# Shaping a minibinder against a Corynebacterium FHA domain protein

The target is an FHA domain-containing protein from Corynebacterium, possibly a single domain of it.

Target sequence: MRATVEISSIDDVPEALRALTDREPSEWVALRAVDTTPGGKLRVYAGRLAGRHQPGPNGTLAAELRVAPGAQVTVWVESGHEHYVLAQSEGLRLDGTALERGQVGRIAAGHLAVTLRNTGEETGRALLFGRVS

The binder is a helical miniprotein of 81 residues.

Starting sequence: SKEENKLLAELLQLMREHVGEKKAKKFAEYLLKKDFKKAKEIMEESGMAQLSEKEYLEYLEKHSGYAKDFSLEELKKIIEQ

This is the structural model for those sequences.
Amino acid sequence: MRATVEISSIDDVPEALRALTDREPSEWVALRAVDTTPGGKLRVYAGRLAGRHQPGPNGTLAAELRVAPGAQVTVWVESGHEHYVLAQSEGLRLDGTALERGQVGRIAAGHLAVTLRNTGEETGRALLFGRVS
Amino acid sequence: SKEENKLLAELLQLMREHVGEKKAKKFAEYLLKKDFKKAKEIMEESGMAQLSEKEYLEYLEKHSGYAKDFSLEELKKIIEQ
């Protein structure tokens, strides 16, 4: 069930998506862990995710995620989007693929969810981008 | 369509992974019956981030449409894989 994750870098994320993180974010929303509590939280810079939304270009998503130490969260996404996840902390795994801090995992369109696990002892930090593909 | 079948299979596998095989099979049953209230309750157990009731129902209606040509036994087989 895990998506195929293509490892890339921030420079491979479209600049228009990266720029969305300059916008005023939504309030935080709590995410429940699959196997631990608490799980994490997210907020949205543009688009719709987890019951939060912010204005932005049609067919785009930019969000910030926090994942508690040892937790795994699943975020339900638009299947028509490709997604990019930038790891901002150590110990993150995107759909089973390890991402080093600073790496980007790309997931092609066609998936209903992305799963982020934090195997580290510090709060996991990531950015999630999406666009119609 | 082939893409719709792939999305339905992914949904059922996500449900199995998060709530277990027994509840995933009940979810499939409720999806086919269009008992979206009960399907939503199981989906909430999966750890899906909070959505409004309207958003859950729209999501479930969409995927119920993907399942319309399947029997319950076919959906159960997808879950068992």

The site includes the target's strand residues Thr74, Trp76 and Ala113, along with loop residues such as Arg48, His111 and Leu112. All structures and outcomes here are computed, and none has been measured. Each variant is compared with the reference, the best design so far.

## His63 to Met

The binder's His63, in helix 4, rests against the target's Leu112. What happens with methionine there?

Prediction: The variant performs about the same in silico, so the reference stays. Met63 also meets Leu112, suggesting that either side chain can cover it.

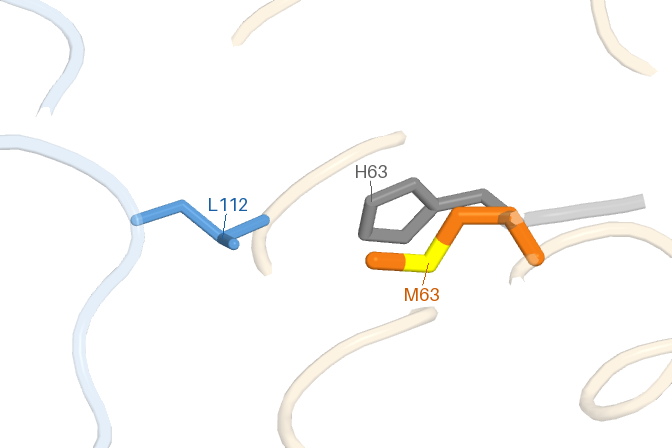
His63 to Met beside target Leu112, with the old side chain gray, the new one orange and target residues blue. In every panel, a dashed line is a polar contact in that particular model; some don't hold up in repeat predictions, and the text doesn't count them.

## Glu10 to Asn

Glu10, in binder helix 1, lies against the target's His111 and Leu112, hydrogen bonding to His111 and the Leu112 backbone. How does a neutral amide compare?

Prediction: The replacement is expected to hurt, and no reliable binding arrangement emerges. Shorter and uncharged, asparagine probably cannot reproduce those bonds.

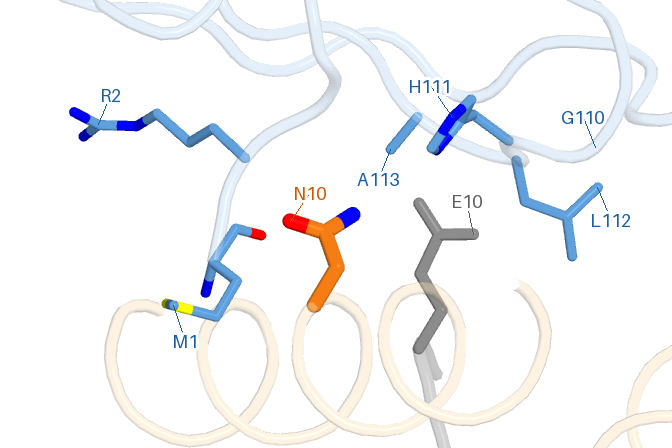
Glu10 to Asn near target His111 and Leu112.

## Glu17 to Gly

The binder's Glu17, also in helix 1, only grazes the target's Met1. What follows from removing its side chain?

Prediction: This variant underperforms in silico, with the binder's placement uncertain. So faint a contact explains little, though glycine's flexibility may weaken the helix.

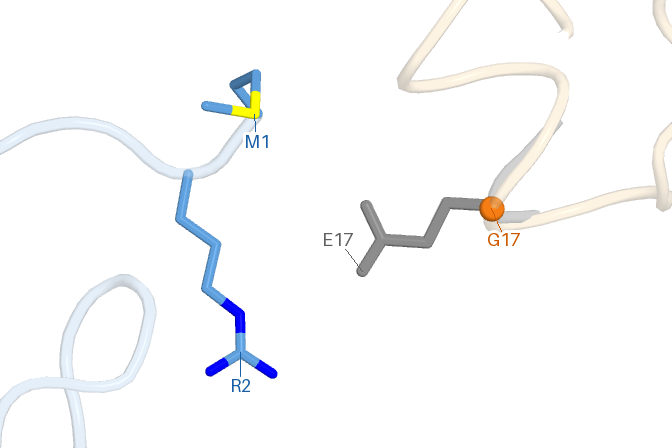
Glu17 to Gly near target Met1 and Arg2.

## Met48 to Ile

Met48, in the binder's loop between helices 3 and 4, leans on the target's Trp76. What does a branched side chain do here?

Prediction: Isoleucine is predicted to stabilize the complex greatly and enters the reference. It touches Thr74, Val75 and Trp76. Binder Ala49 leaves target Ala50, meets Val75 and forms a backbone hydrogen bond with Thr74, while binder Met15 reaches Trp76. Isoleucine branches next to the backbone and favors extended conformations, which may align the loop with the target's strand.

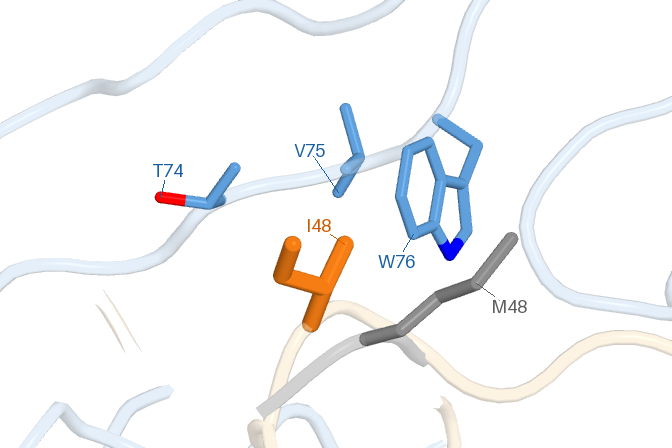
Met48 to Ile beside target Thr74, Val75 and Trp76.

## Gln13 to Asn and Ala49 to Gly

The binder's Gln13 brushes target Met1, while Ala49 bonds to Thr74 and touches Val75. What if both shrink?

Prediction: The pair is expected to hurt. Asn13 still brushes Met1. Gly49 keeps the Thr74 bond and adds one to Trp76 but loses Val75, and binder Gln50 bonds to the backbone of target Gly51. Added flexibility might outweigh the new bonds, although either replacement could be responsible.

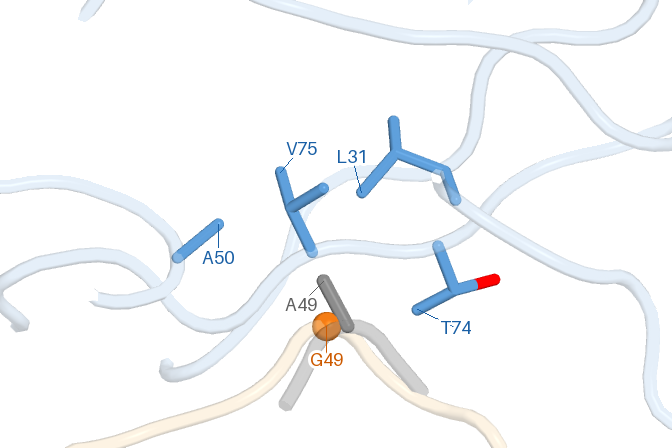
Ala49 to Gly near target Thr74 and Val75.

## Glu55 to Asn

Binder Glu55, in helix 4, began in a salt bridge with target Arg48 but now only skims Arg48 and Gly51. How does asparagine fare?

Prediction: It underperforms badly in silico. Asn55 makes no lasting target contact, so the acid's attraction to Arg48 may matter even without close pairing.

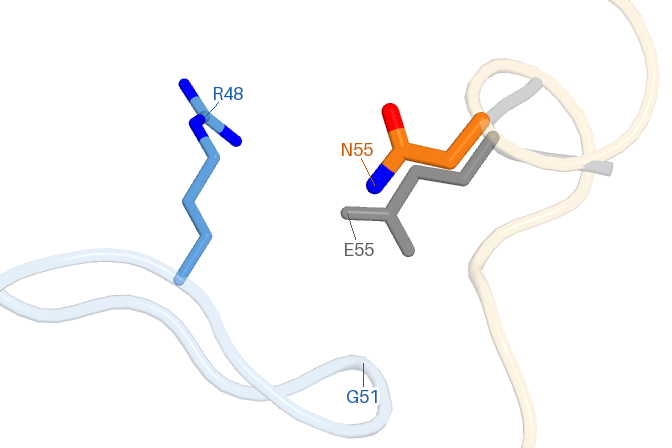
Glu55 to Asn near target Arg48 and Gly51.

## Ile48 to Leu

The binder's Ile48 lies across target Thr74, Val75 and Trp76. What changes with its isomer?

Prediction: Leucine is predicted to destabilize the complex severely. It keeps Thr74 and Trp76 but misses Val75. Binder Ala49 trades its Thr74 bond and Val75 contact for Trp76, and Met15 leaves Trp76. Like methionine, leucine lacks a branch next to the backbone, which seems important here.

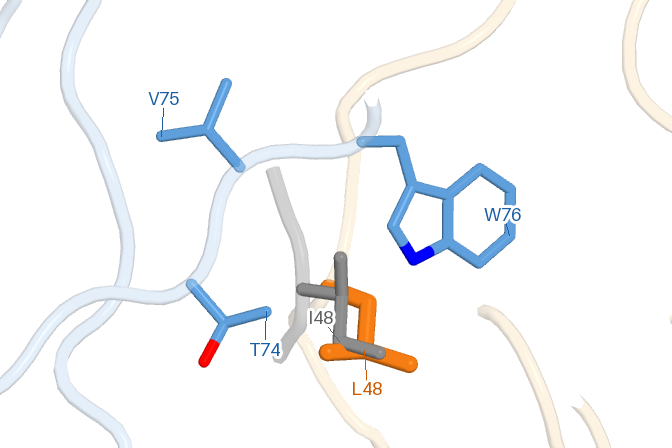
Ile48 to Leu beside target Thr74, Val75 and Trp76.

## Glu17 to Phe

Binder Glu17 has just its light contact with target Met1. What would an aromatic ring do?

Prediction: Phenylalanine is expected to hurt considerably, and the modelled complex becomes unreliable. Since glycine also fares poorly, glutamate's charge may matter, but the contacts do not show why.

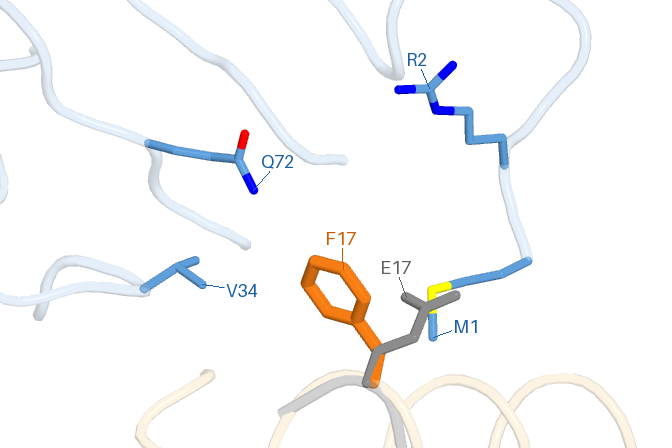
Glu17 to Phe near target Met1, Arg2, Val34 and Gln72.

## Glu55 to Ala

Binder Glu55 sits at the fringe of target Arg48 and Gly51. How does small, helix-friendly alanine compare?

Prediction: The variant underperforms by a wide margin in silico. Ala55 holds no consistent target contact, again pointing to a role for the acid.

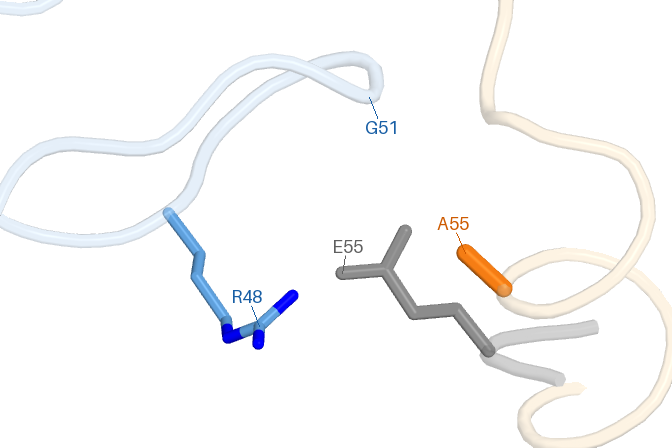
Ala replacing Glu55 near target Arg48 and Gly51.

## Ile48 to Glu

Binder Ile48 covers the target strand from Thr74 to Trp76. What happens if it becomes charged?

Prediction: Strong destabilization is predicted, with no dependable placement of the binder. Burying a carboxylate against this largely nonpolar patch is probably costly.

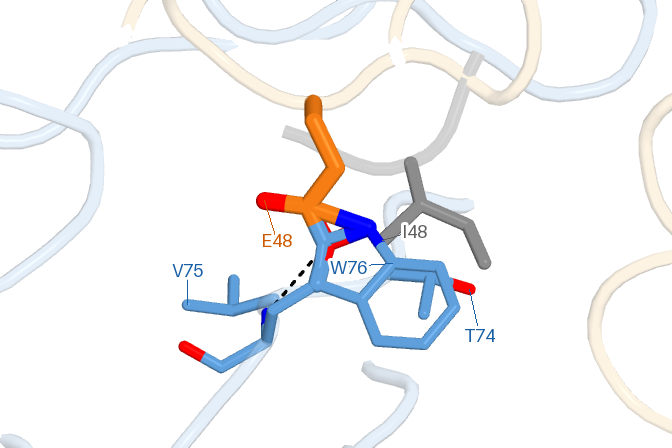
Ile48 to Glu beside target Thr74, Val75 and Trp76.

## Ser52 to Thr

Ser52, in the binder's loop, lightly touches target Gly51. What difference does a methyl group make?

Prediction: Threonine outperforms serine in silico and joins the reference. It touches Gly51 just as lightly, so the contacts leave the gain unexplained.

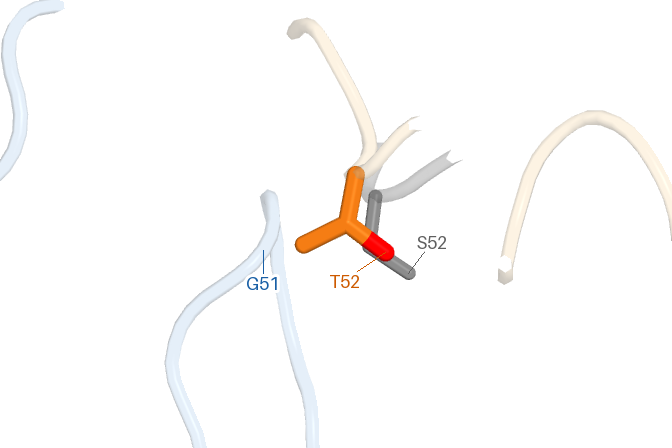
Ser52 to Thr beside target Gly51.

## Leu11 to Gln and Gly47 to Glu

The binder's Leu11 presses on target Trp76, and its Gly47 grazes Arg32. How do polar side chains fare at both?

Prediction: Together they are expected to hurt greatly, leaving the binding geometry uncertain. Glutamine may cover Trp76 poorly, or glutamate may strain the loop, but their effects cannot be separated.

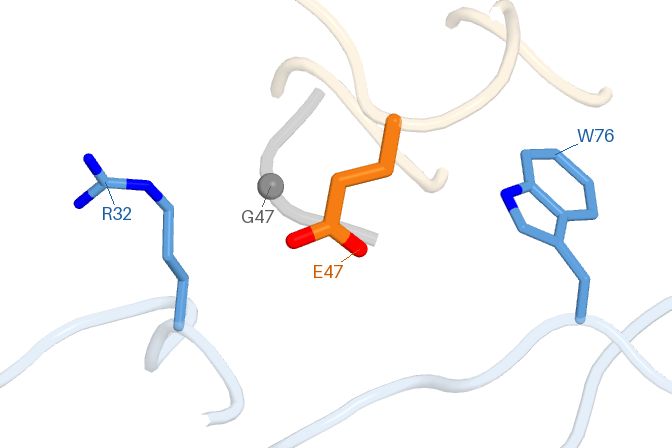
Gly47 to Glu near target Arg32 and Trp76, with the variant laid onto the earlier design's pose.

## Leu11 to Ile

Binder Leu11 meets target Trp76 from helix 1. What does shifting its branch do?

Prediction: This variant heavily underperforms in silico. Yet Ile11 touches both Trp76 and Leu112, and binder His63 regains Leu112. The contacts do not explain the loss, though isoleucine generally suits helices less well than leucine.

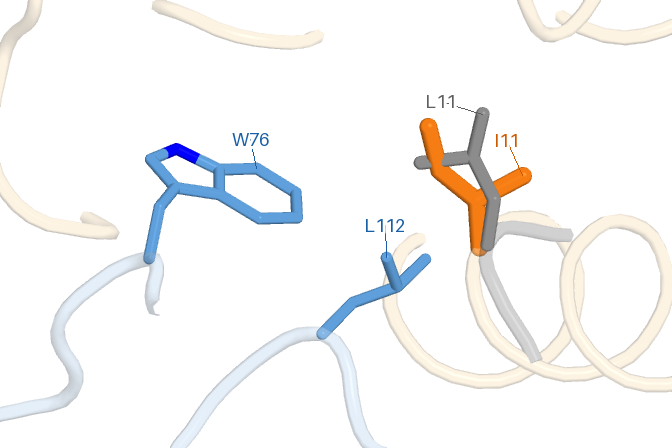
Leu11 to Ile beside target Trp76 and Leu112.

## Lys6 to Arg

Lys6, early in binder helix 1, has no persistent target contact. What happens with another positive side chain?

Prediction: Arginine is expected to help, and it is carried forward. It lies against target Gly110 and hydrogen bonds to its backbone. Binder Leu14 gains Leu112, while Leu7 leaves Ser79. Arginine's reach and broad hydrogen-bonding tip probably anchor this edge.

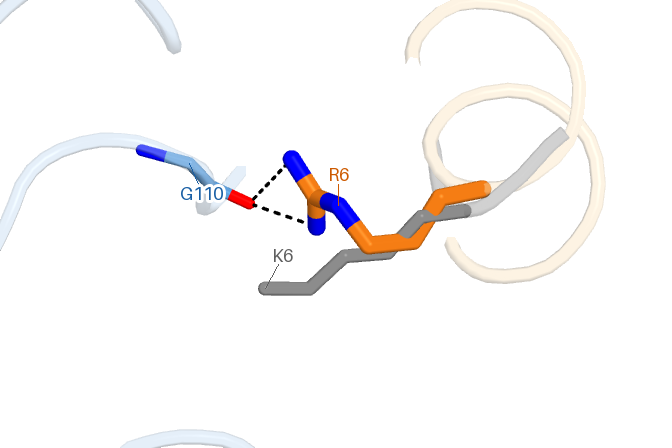
Lys6 to Arg beside target Gly110.

## Glu55 to Arg

In the current reference, binder Glu55 again forms a salt bridge with target Arg48. What follows a charge reversal?

Prediction: The complex is predicted to be sharply destabilized, and no trustworthy arrangement appears. Repulsion from Arg48 is plausible, and all the replacements tried here share the loss of negative charge.

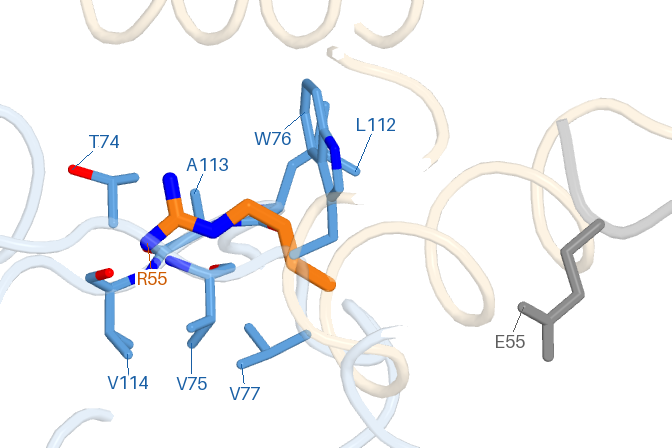
Glu55 to Arg, laid onto the earlier design's pose, with target residues including Trp76 and Leu112.

## Glu10 to Asp and Leu14 to Tyr

Binder Glu10 contacts target His111 and Leu112, bonding to the latter's backbone, while Leu14 rests on Leu112 and Ala113. What if one shortens and the other grows?

Prediction: The combination underperforms drastically in silico, with its position on the target unresolved. Aspartate may fall short, or tyrosine may crowd the surface; neither is tested alone.

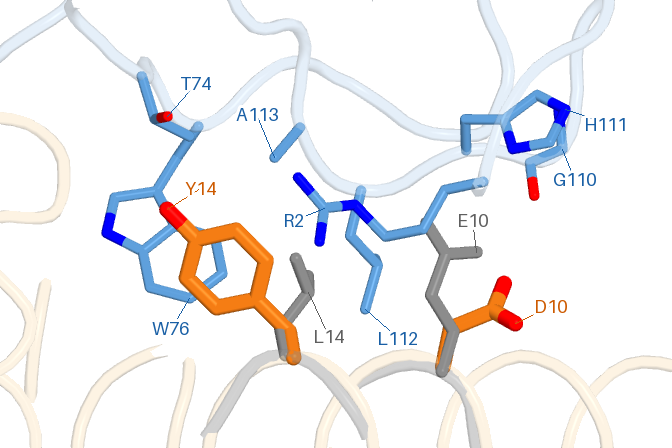
Glu10 to Asp and Leu14 to Tyr near target His111, Leu112 and Ala113, laid onto the earlier design's pose.

## Met43 to Lys

Met43, in binder helix 3, sits against target Trp76. How does a similarly long but charged side chain compare?

Prediction: Lysine is expected to hurt badly, and the binder finds no convincing placement. Its charge likely suits the nonpolar cluster around Trp76 poorly.

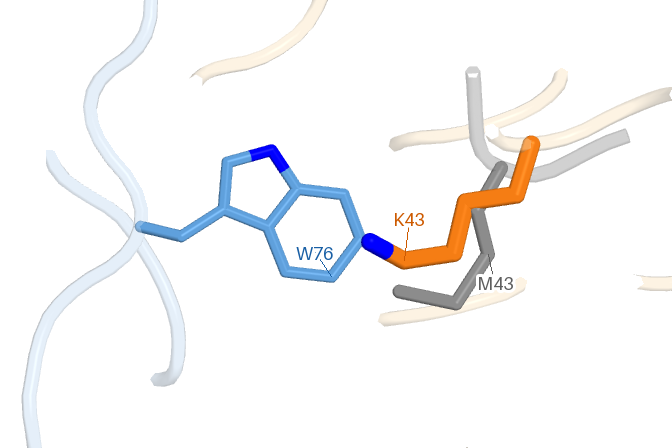
Met43 to Lys beside target Trp76.

## Gly47 to Pro and Tyr59 to Phe

The binder's Gly47 brushes target Arg32, and Tyr59, in helix 4, leans on Trp76. What comes of replacing both?

Prediction: The pair is predicted to stabilize the complex, and both enter the reference. Pro47 meets Val34, and Phe59 touches Trp76 and Leu112. Binder Ser46 gains a backbone hydrogen bond to Arg32, and Leu7 regains Ser79, while Leu14 leaves Leu112. A stiffer loop, a less polar ring or both may be responsible.

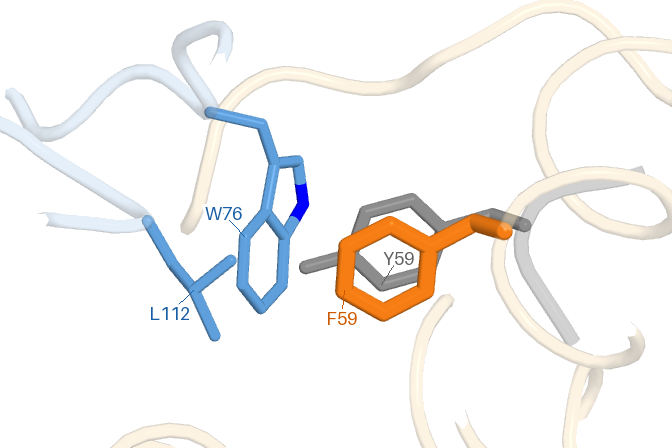
Tyr59 to Phe beside target Trp76 and Leu112.

## Pro47 to Tyr

Binder Pro47 rests on target Val34. What does a larger ring do?

Prediction: No clear change is expected, so proline stays. Tyr47 touches Ala33 as well as Val34, suggesting that proline's rigidity is not essential.

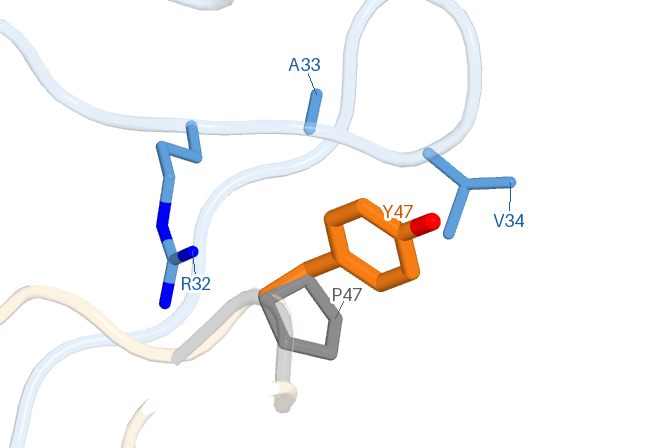
Pro47 to Tyr near target Arg32, Ala33 and Val34.

## What this target wants from a binder

The best design carries Lys6 to Arg, Gly47 to Pro, Met48 to Ile, Ser52 to Thr and Tyr59 to Phe. It far outperforms the starting design in silico, with a confidently modelled interface.

Final sequence: SKEENRLLAELLQLMREHVGEKKAKKFAEYLLKKDFKKAKEIMEESPIAQLTEKEYLEFLEKHSGYAKDFSLEELKKIIEQ

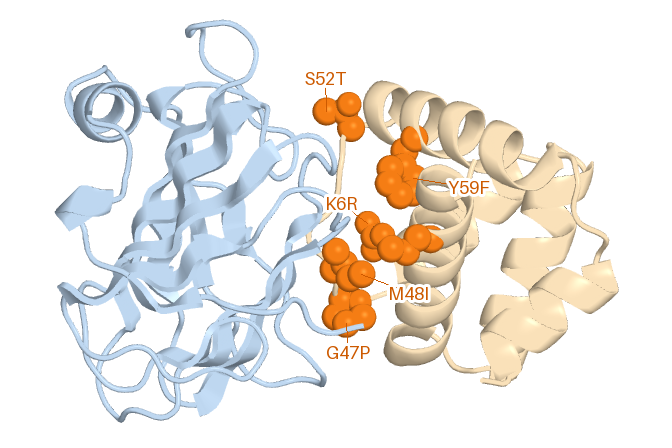
The final complex, with the target pale blue, the binder pale orange and side chains that differ from the start as orange spheres.

The predictions favor nonpolar cover for the target's Trp76, supplied by binder Leu11, Met15, Met43, Ile48, Leu51 and Phe59. Shape matters too: position 48 prefers isoleucine, which accompanies backbone pairing between Ala49 and target Thr74, whereas position 11 prefers leucine. Threonine is favored at 52, and either proline or tyrosine serves at 47.

Around this core, they favor long polar side chains: Arg6 for the target's Gly110 backbone, Glu10 for its Leu112 backbone, Glu55 for its Arg48, and Glu17 near its Met1. They argue against putting charges at 43 or 48, giving up those glutamates, or assuming that more contacts make a better design.